The target was a YtkA-like domain-containing protein from a Gammaproteobacteria bacterium.

Target sequence: MPSRLPLALALLFAPALAWNEAQTDFTVITEGGKLLAISSELSPLEINRMHDWRLRLTDGAGAPVTGARFEVQGGMPEHDHGLPTLPEVTDELEPGVYLLQGLRFHMPGRWLIEFGIRLGEDADGASLEFEL

Starting nanobody, numbered sequentially along the chain: QVQLQESGGGLVQAGGSLRLSCAASGRTSSIYVMGWFRQAPGKEREFVAAIKWSGGSTYDADSVKGRFAISRDNAKNTVYLQMNSLKPEDTAVYYCAAKRGPLLIMFVGAYYYWGQGTQVTVSS

Co-folded model of the target and the binder:
Amino acid sequence: MPSRLPLALALLFAPALAWNEAQTDFTVITEGGKLLAISSELSPLEINRMHDWRLRLTDGAGAPVTGARFEVQGGMPEHDHGLPTLPEVTDELEPGVYLLQGLRFHMPGRWLIEFGIRLGEDADGASLEFEL
Amino acid sequence: QVQLQESGGGLVQAGGSLRLSCAASGRTSSIYVMGWFRQAPGKEREFVAAIKWSGGSTYDADSVKGRFAISRDNAKNTVYLQMNSLKPEDTAVYYCAAKRGPLLIMFVGAYYYWGQGTQVTVSS
């Protein structure tokens, strides 16, 4: 009896869902009134551990905001210096969910992360403060 | 709820100088950075210069370093762009912009508040 590799093999490697609401670590409102939810791969955050974040951007009606281009910087306001890394949004994993790679927080204290957001010609911004 | 009003643009010969002004009004206490961007026909808007409202740190694009100087008058909620040794390639619409946070100084996408722009034309 000839057997064929079942189509289910492709389903075994289906990508995981990009966003899990139970893993939202931070939420901020952008200057333009959009919701930016943030899920850290490393939760709780730990000092000197390289990790990634997922960002979910939704509009006021809760619809995903797709095709956004991000610029991201972090720093410690009290120390006037930045992250030891260059974090970058590298992918839109699904509509409105973005992968921010390359975070590492090297010191305890107050951190500020800023997001510059481009949607075509439109600009928007958001910021997050937290303590480590 | 921040309004920005530019002035001082015009026509000038190469090698000349202009001074742009940008007055901020409204809820200005939320502004941390003010700056200038420019856009030539057919080109993307590009960073020119910025100044932090507190501390006075300044930032200049490489293309204008040594020729342009940004400054502020906190009492008037106004920033200035002194443009010296102007070149024809400086011809553009110049936009004043403002943002709340102290980071992403050079990124156009981080500025939420914008003026209407003022034309600067440098003739050869």

Every structure and change in binding here came from computer prediction, not from the lab.

## Design 1: Leu104 and Gly109

We began with the starting nanobody as our reference and changed Leu104 to Pro and Gly109 to Asn. The result was a far weaker predicted binder, with no reliable pose. Both residues sat in CDR3. Leu104 had rested against target Glu71, Val72, Gln73, Glu114 and Phe115, with a backbone hydrogen bond to Gln73, while Gly109 had paired with the backbone of target Ile117 and Asp124. Proline lacks an amide hydrogen and may have disrupted this arrangement, though either edit could have been responsible.

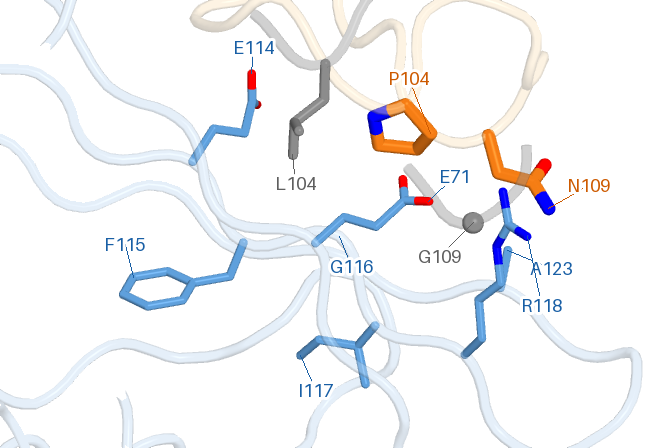
Leu104 to Pro and Gly109 to Asn near target Glu71, Glu114 and Ile117, with old side chains gray, new ones orange and target residues blue. Only one of the repeated predictions is pictured each time, with dashes for its possible hydrogen bonds; the description keeps to bonds found in a majority of the models.

## Design 2: Lys52

For Lys52 to Val, in the binder's CDR2, the computed verdict was strongly detrimental. The lysine had made no consistent contact with the target, yet the variant could not be placed with confidence. The contacts did not explain this.

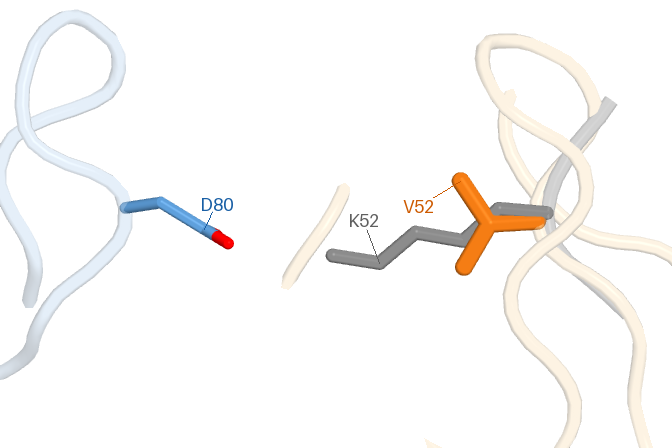
Lys52 to Val, overlaid on the earlier pose, with target Asp80.

## Design 3: Leu103 and Ala110

Leu103 to Ile with Ala110 to Met, both in CDR3, produced predicted binding about equal to the reference's, so we kept neither. The pose, however, was different. Leu103 had lain against target Gln73, Gly74, Leu112 and Glu114. Ile103 kept its backbone hydrogen bond to Glu114 but now also met target Glu31, Ala126 and Ser127.

Where Ala110 had only grazed target Gly116 and Asp124, Met110 took over the leucine's former patch and made a backbone hydrogen bond to Gln73. One greasy side chain seemed to stand in for another.

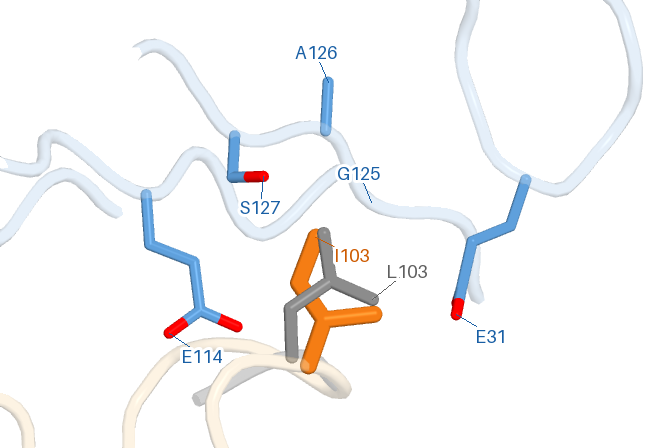
Leu103 to Ile, with the old binder overlaid on the new pose, near target Glu31, Glu114 and Ser127.

## Design 4: Phe107

According to the prediction, Phe107 to Leu made the binder much worse at holding the target. The CDR3 ring had leaned on target Glu71, and with leucine no dependable pose emerged. A broad, flat face perhaps covered the glutamate's carbon chain better than a branched one could.

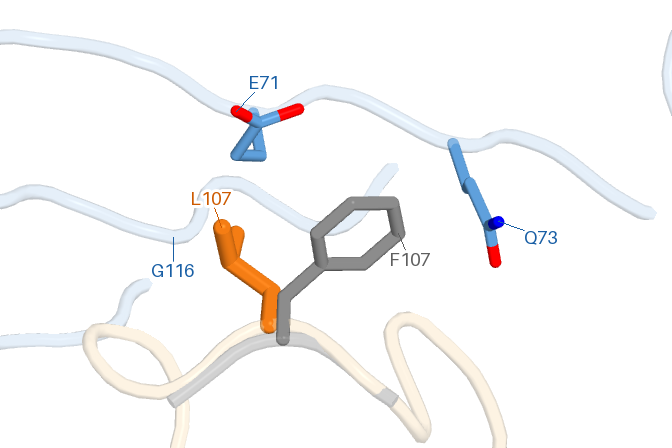
Phe107 to Leu, overlaid on the earlier pose, near target Glu71, Gln73 and Gly116.

## Design 5: Pro102

We built Pro102 to Gln from the reference, and it was a far weaker predicted binder. The proline had touched target Leu112, while the variant's placement was uncertain. A flexible, polar glutamine may have cost CDR3 both stiffness and a nonpolar contact.

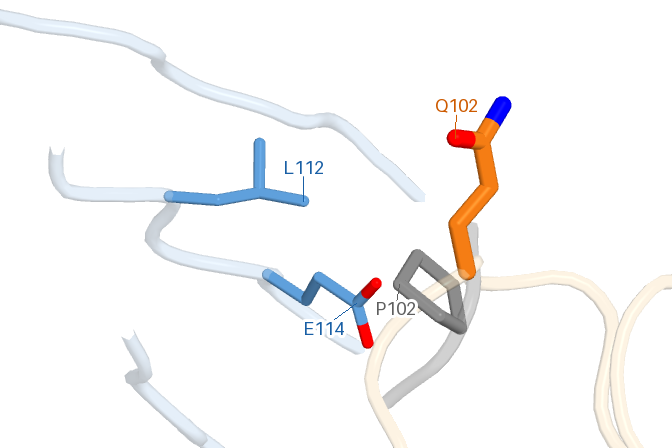
Pro102 to Gln beside target Leu112 and Glu114.

## Design 6: Val108 and Tyr112

Val108 to Arg with Tyr112 to Val was computed to be highly detrimental, and gave no trustworthy pose. In CDR3, Val108 had touched target Arg118, and Tyr112 had spanned target Glu31, Gly32 and Asp124. Repulsion between arginines and loss of the ring were both plausible causes.

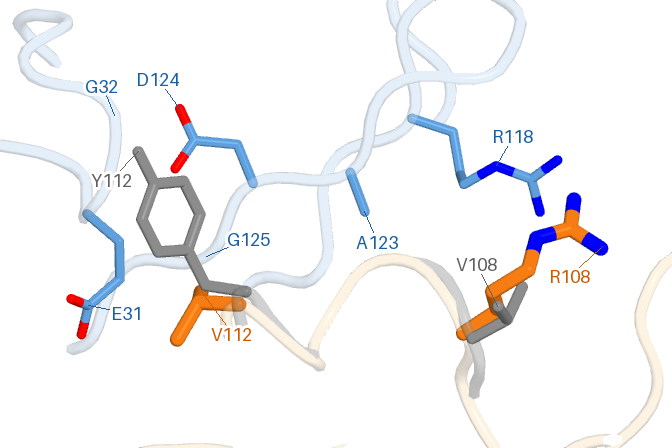
Val108 to Arg and Tyr112 to Val, overlaid on the earlier pose, near target Glu31, Arg118 and Asp124.

## Design 7: Lys99

Lys99 to Tyr produced much looser predicted binding than the reference. This CDR3 lysine had formed a salt bridge with target Glu114. A neutral tyrosine could not replace that charge pair, which probably explained why no convincing pose was found.

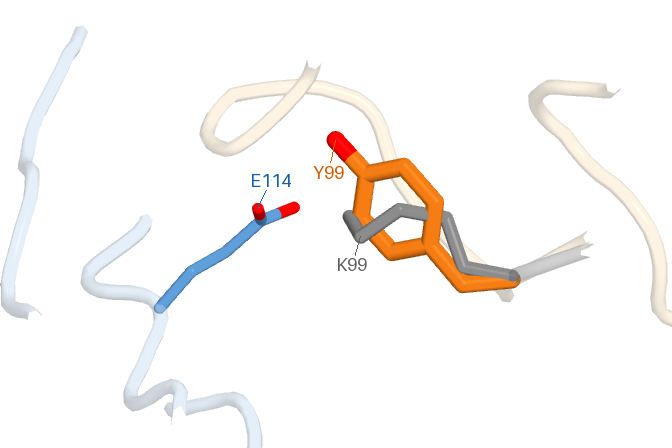
Lys99 to Tyr beside target Glu114.

## Design 8: Arg100

In the model, Arg100 to Phe left the binder far less able to hold the target, with its position unresolved. The CDR3 arginine had lain along target Glu31 and formed a salt bridge with it. Phenylalanine offered bulk without charge or side-chain hydrogen bonds, likely a poor match for that acidic loop.

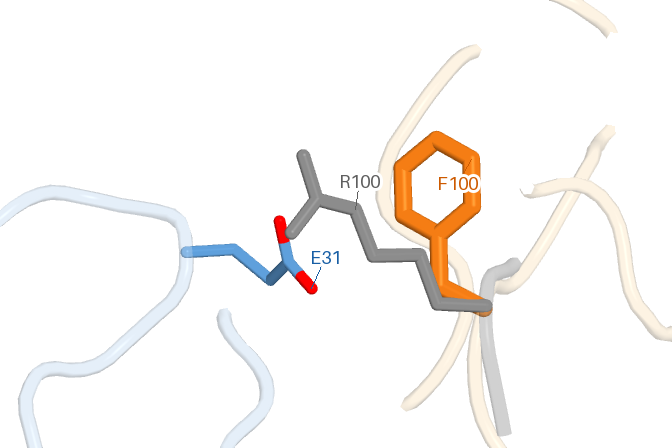
Arg100 to Phe, overlaid on the earlier pose, beside target Glu31.

## Design 9: Tyr32

The Tyr32 to Asn variant, edited in the binder's CDR1, was a stronger predicted binder and became the reference. Neither residue held a steady contact with the target, so the effect was presumably indirect. Elsewhere, binder Arg100 traded its salt bridge with target Glu31 for a backbone hydrogen bond, and binder Val108 lost touch with target Arg118. These shifts did not clearly explain the gain.

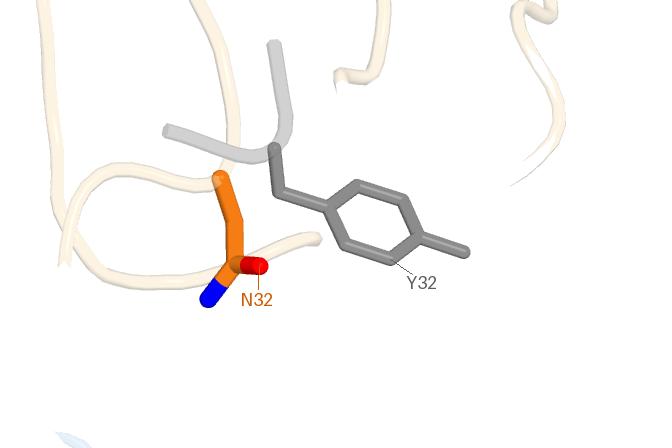
Tyr32 to Asn, with no target residue close enough to draw.

## Design 10: Ala110 and Tyr112

For Ala110 to Gln with Tyr112 to Met, the predicted effect was very harmful, and no pose was credible. Ala110 had brushed target Glu31, Glu114, Gly116 and the stretch from Ala123 to Gly125. Glutamine may have crowded that space, or methionine may have been a poor substitute for the ring against target Glu31, Gly32 and Asp124.

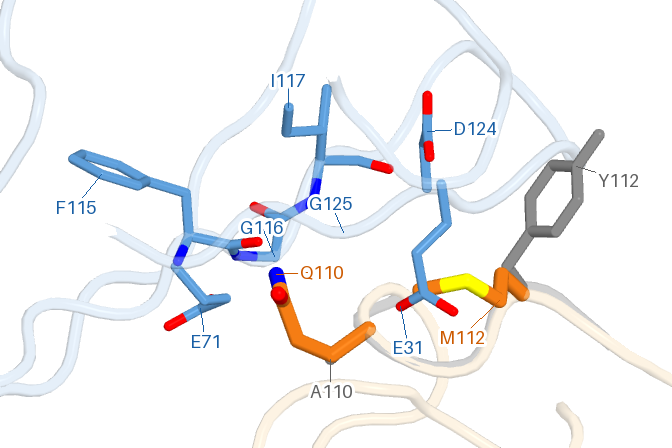
Ala110 to Gln and Tyr112 to Met, overlaid on the earlier pose, near target Glu31, Gly116 and Asp124.

## Design 11: Ile105

Ile105 to Val gave essentially the same modelled binding, and the reference stayed. Although this position was in CDR3, neither side chain engaged the target consistently, so trimming one carbon apparently mattered little.

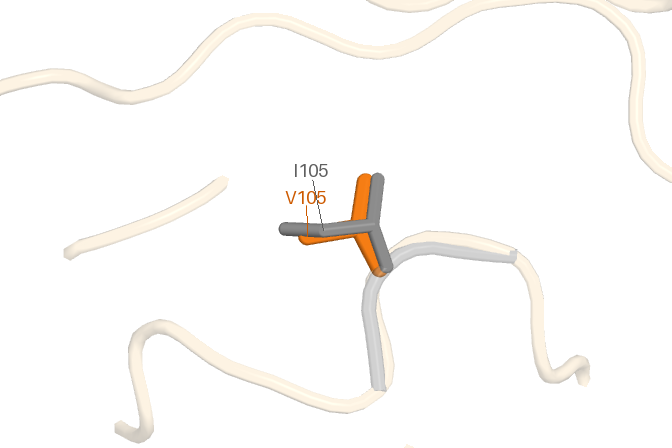
Ile105 to Val, with no target residue within drawing range.

## Design 12: Gly101 and Gly109

By prediction, Gly101 to Gln with Gly109 to Arg made the binder much worse at gripping the target, and left its pose in doubt. In CDR3, Gly101 had skimmed target Glu31, Glu114 and Ser127, and Gly109 had hydrogen-bonded to the backbone of target Ile117. Glutamine might have lacked room, or arginine might have been repelled by target Arg118.

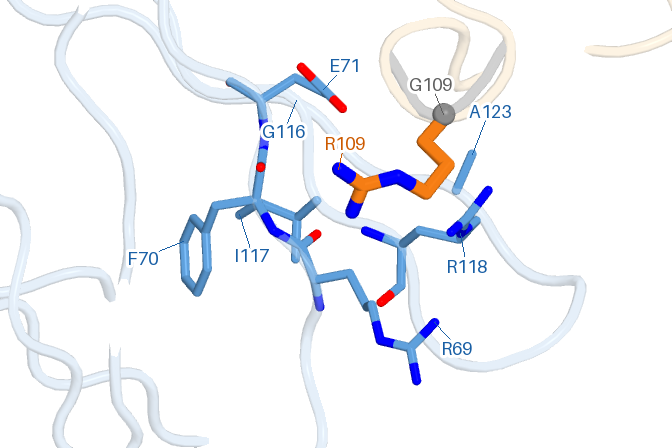
Gly109 to Arg, overlaid on the earlier pose, near target Glu71, Ile117 and Arg118.

## Design 13: Leu103 and Tyr112

Built from the reference, Leu103 to Asn with Tyr112 to Pro was expected to bind far more weakly, and had no reliable placement. Asparagine put a polar amide where leucine had covered target Gln73, Gly74, Leu112 and Glu114. Proline removed the aromatic ring from target Glu31, Gly32 and Asp124 and constrained the backbone. Either could have been costly.

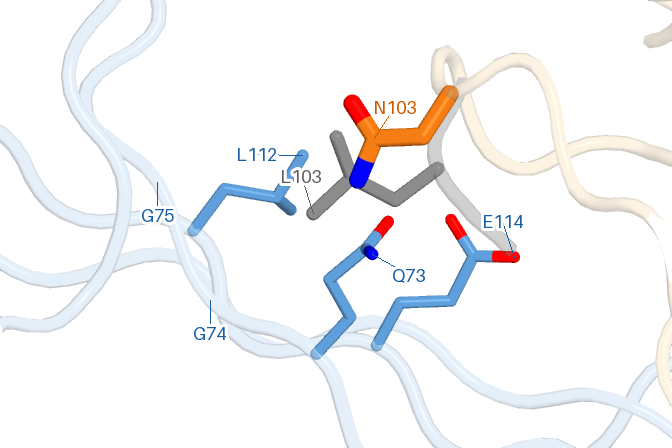
Leu103 to Asn, overlaid on the earlier pose, near target Gln73, Leu112 and Glu114.

## Design 14: Arg100 and Tyr112

Arg100 to Lys with Tyr112 to Trp drew a strongly detrimental computed verdict. Lys100 still lay against target Glu31, with a salt bridge in place of the backbone hydrogen bond, and Trp112 met the same target residues as the tyrosine had. The contacts hardly accounted for so large a drop, and keeping charge and aromatic character was evidently not enough.

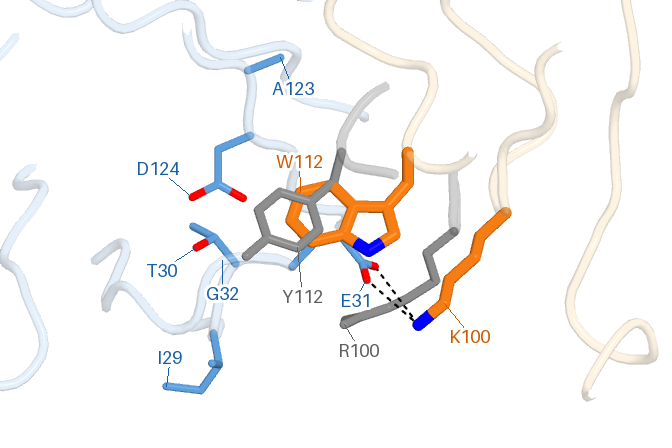
Arg100 to Lys and Tyr112 to Trp near target Glu31, Gly32 and Asp124.

## Design 15: Gly101 and Tyr112

Gly101 to Asn with Tyr112 to Ile produced far looser predicted binding. Unlike the glycine, Asn101 pressed on target Leu112 and Glu114 and hydrogen-bonded to Ser127, while Ile112 reached only target Glu31. The pose shifted, and binder Phe107 gained target Gly116. But the backbone hydrogen bonds from binder Arg100 to target Glu31 and from binder Gly109 to target Ile117 disappeared. The new contacts seemingly did not repay the lost ones.

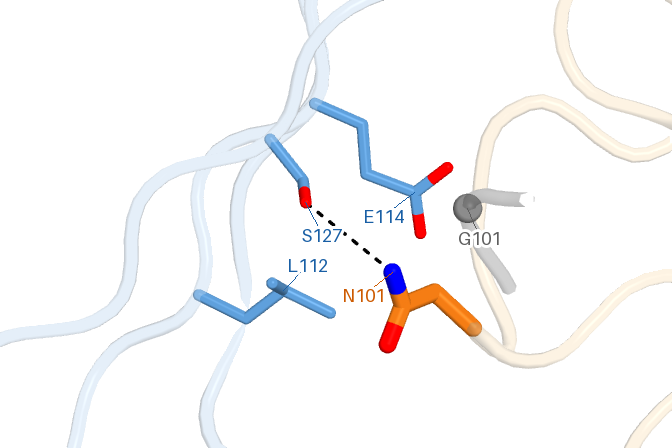
Gly101 to Asn near target Leu112, Glu114 and Ser127.

## Design 16: Met106 and Gly109

According to the prediction, Met106 to Lys with Gly109 to Trp made the binder far better at holding the target, and we carried both forward. Position 106 had no steady target contact before or after. Trp109 kept the backbone bond to target Ile117, restored the one to Asp124, and lay against Arg118, Glu121, Asp122 and Ala123. Binder Phe107 also reached target Gly116.

A large ring can cover the carbon portions of charged side chains, which made tryptophan the likelier contributor, although neither edit was tested alone.

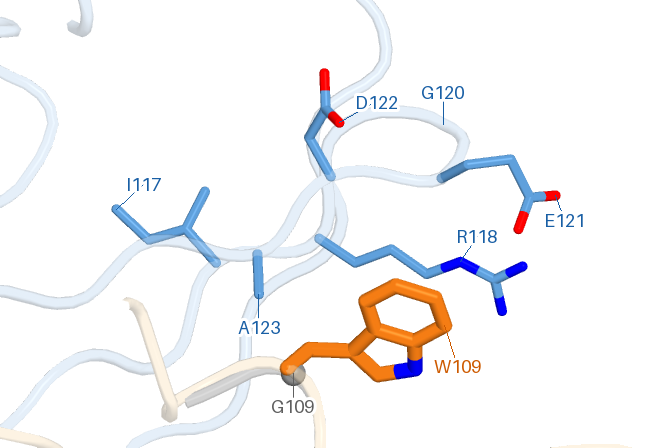
Gly109 to Trp near target Ile117, Arg118, Glu121, Asp122 and Ala123.

## What the predictions favored

The best design combined Tyr32 to Asn, Met106 to Lys and Gly109 to Trp. It had a confidently modelled interface and far better predicted binding than the start.

Final sequence: QVQLQESGGGLVQAGGSLRLSCAASGRTSSINVMGWFRQAPGKEREFVAAIKWSGGSTYDADSVKGRFAISRDNAKNTVYLQMNSLKPEDTAVYYCAAKRGPLLIKFVWAYYYWGQGTQVTVSS

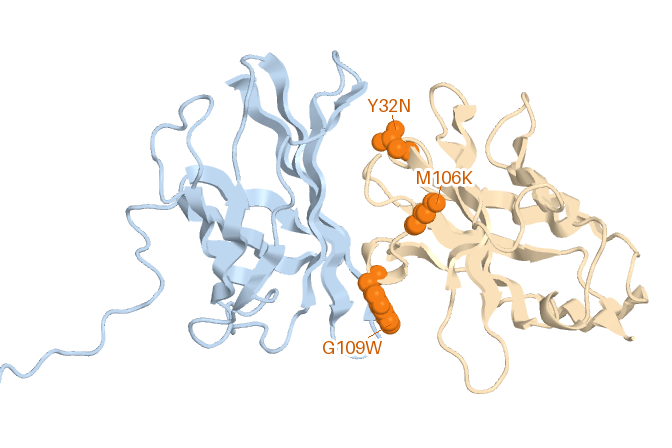
The final complex, with the target pale blue, the binder pale orange and side chains that differ from the start as orange spheres.

CDR3 carried the interface, lying across the target's strands and reaching its loops. The predictions favored positive charge at Lys99 opposite target Glu114, and arginine at binder position 100 beside target Glu31. They favored nonpolar Pro102, Leu103 and Leu104 over the surface around target Gln73, Leu112 and Glu114, with backbone hydrogen bonds securing the leucines.

Aromatic rings were preferred at three sites: Phe107 on target Glu71 and Gly116, Trp109 along target Arg118 to Ala123, and Tyr112 on target Glu31, Gly32 and Asp124. The evidence for Leu103, Leu104, Trp109 and Tyr112 came only from paired edits, as did the case for keeping binder Gly101 small.

The predictions argued against neutral rings at binder positions 99 and 100, polar replacements in the nonpolar stretch, and giving up backbone hydrogen bonds for side-chain contacts. Residues without steady contacts also called for care: the models favored keeping binder Lys52 and placing Asn at binder position 32.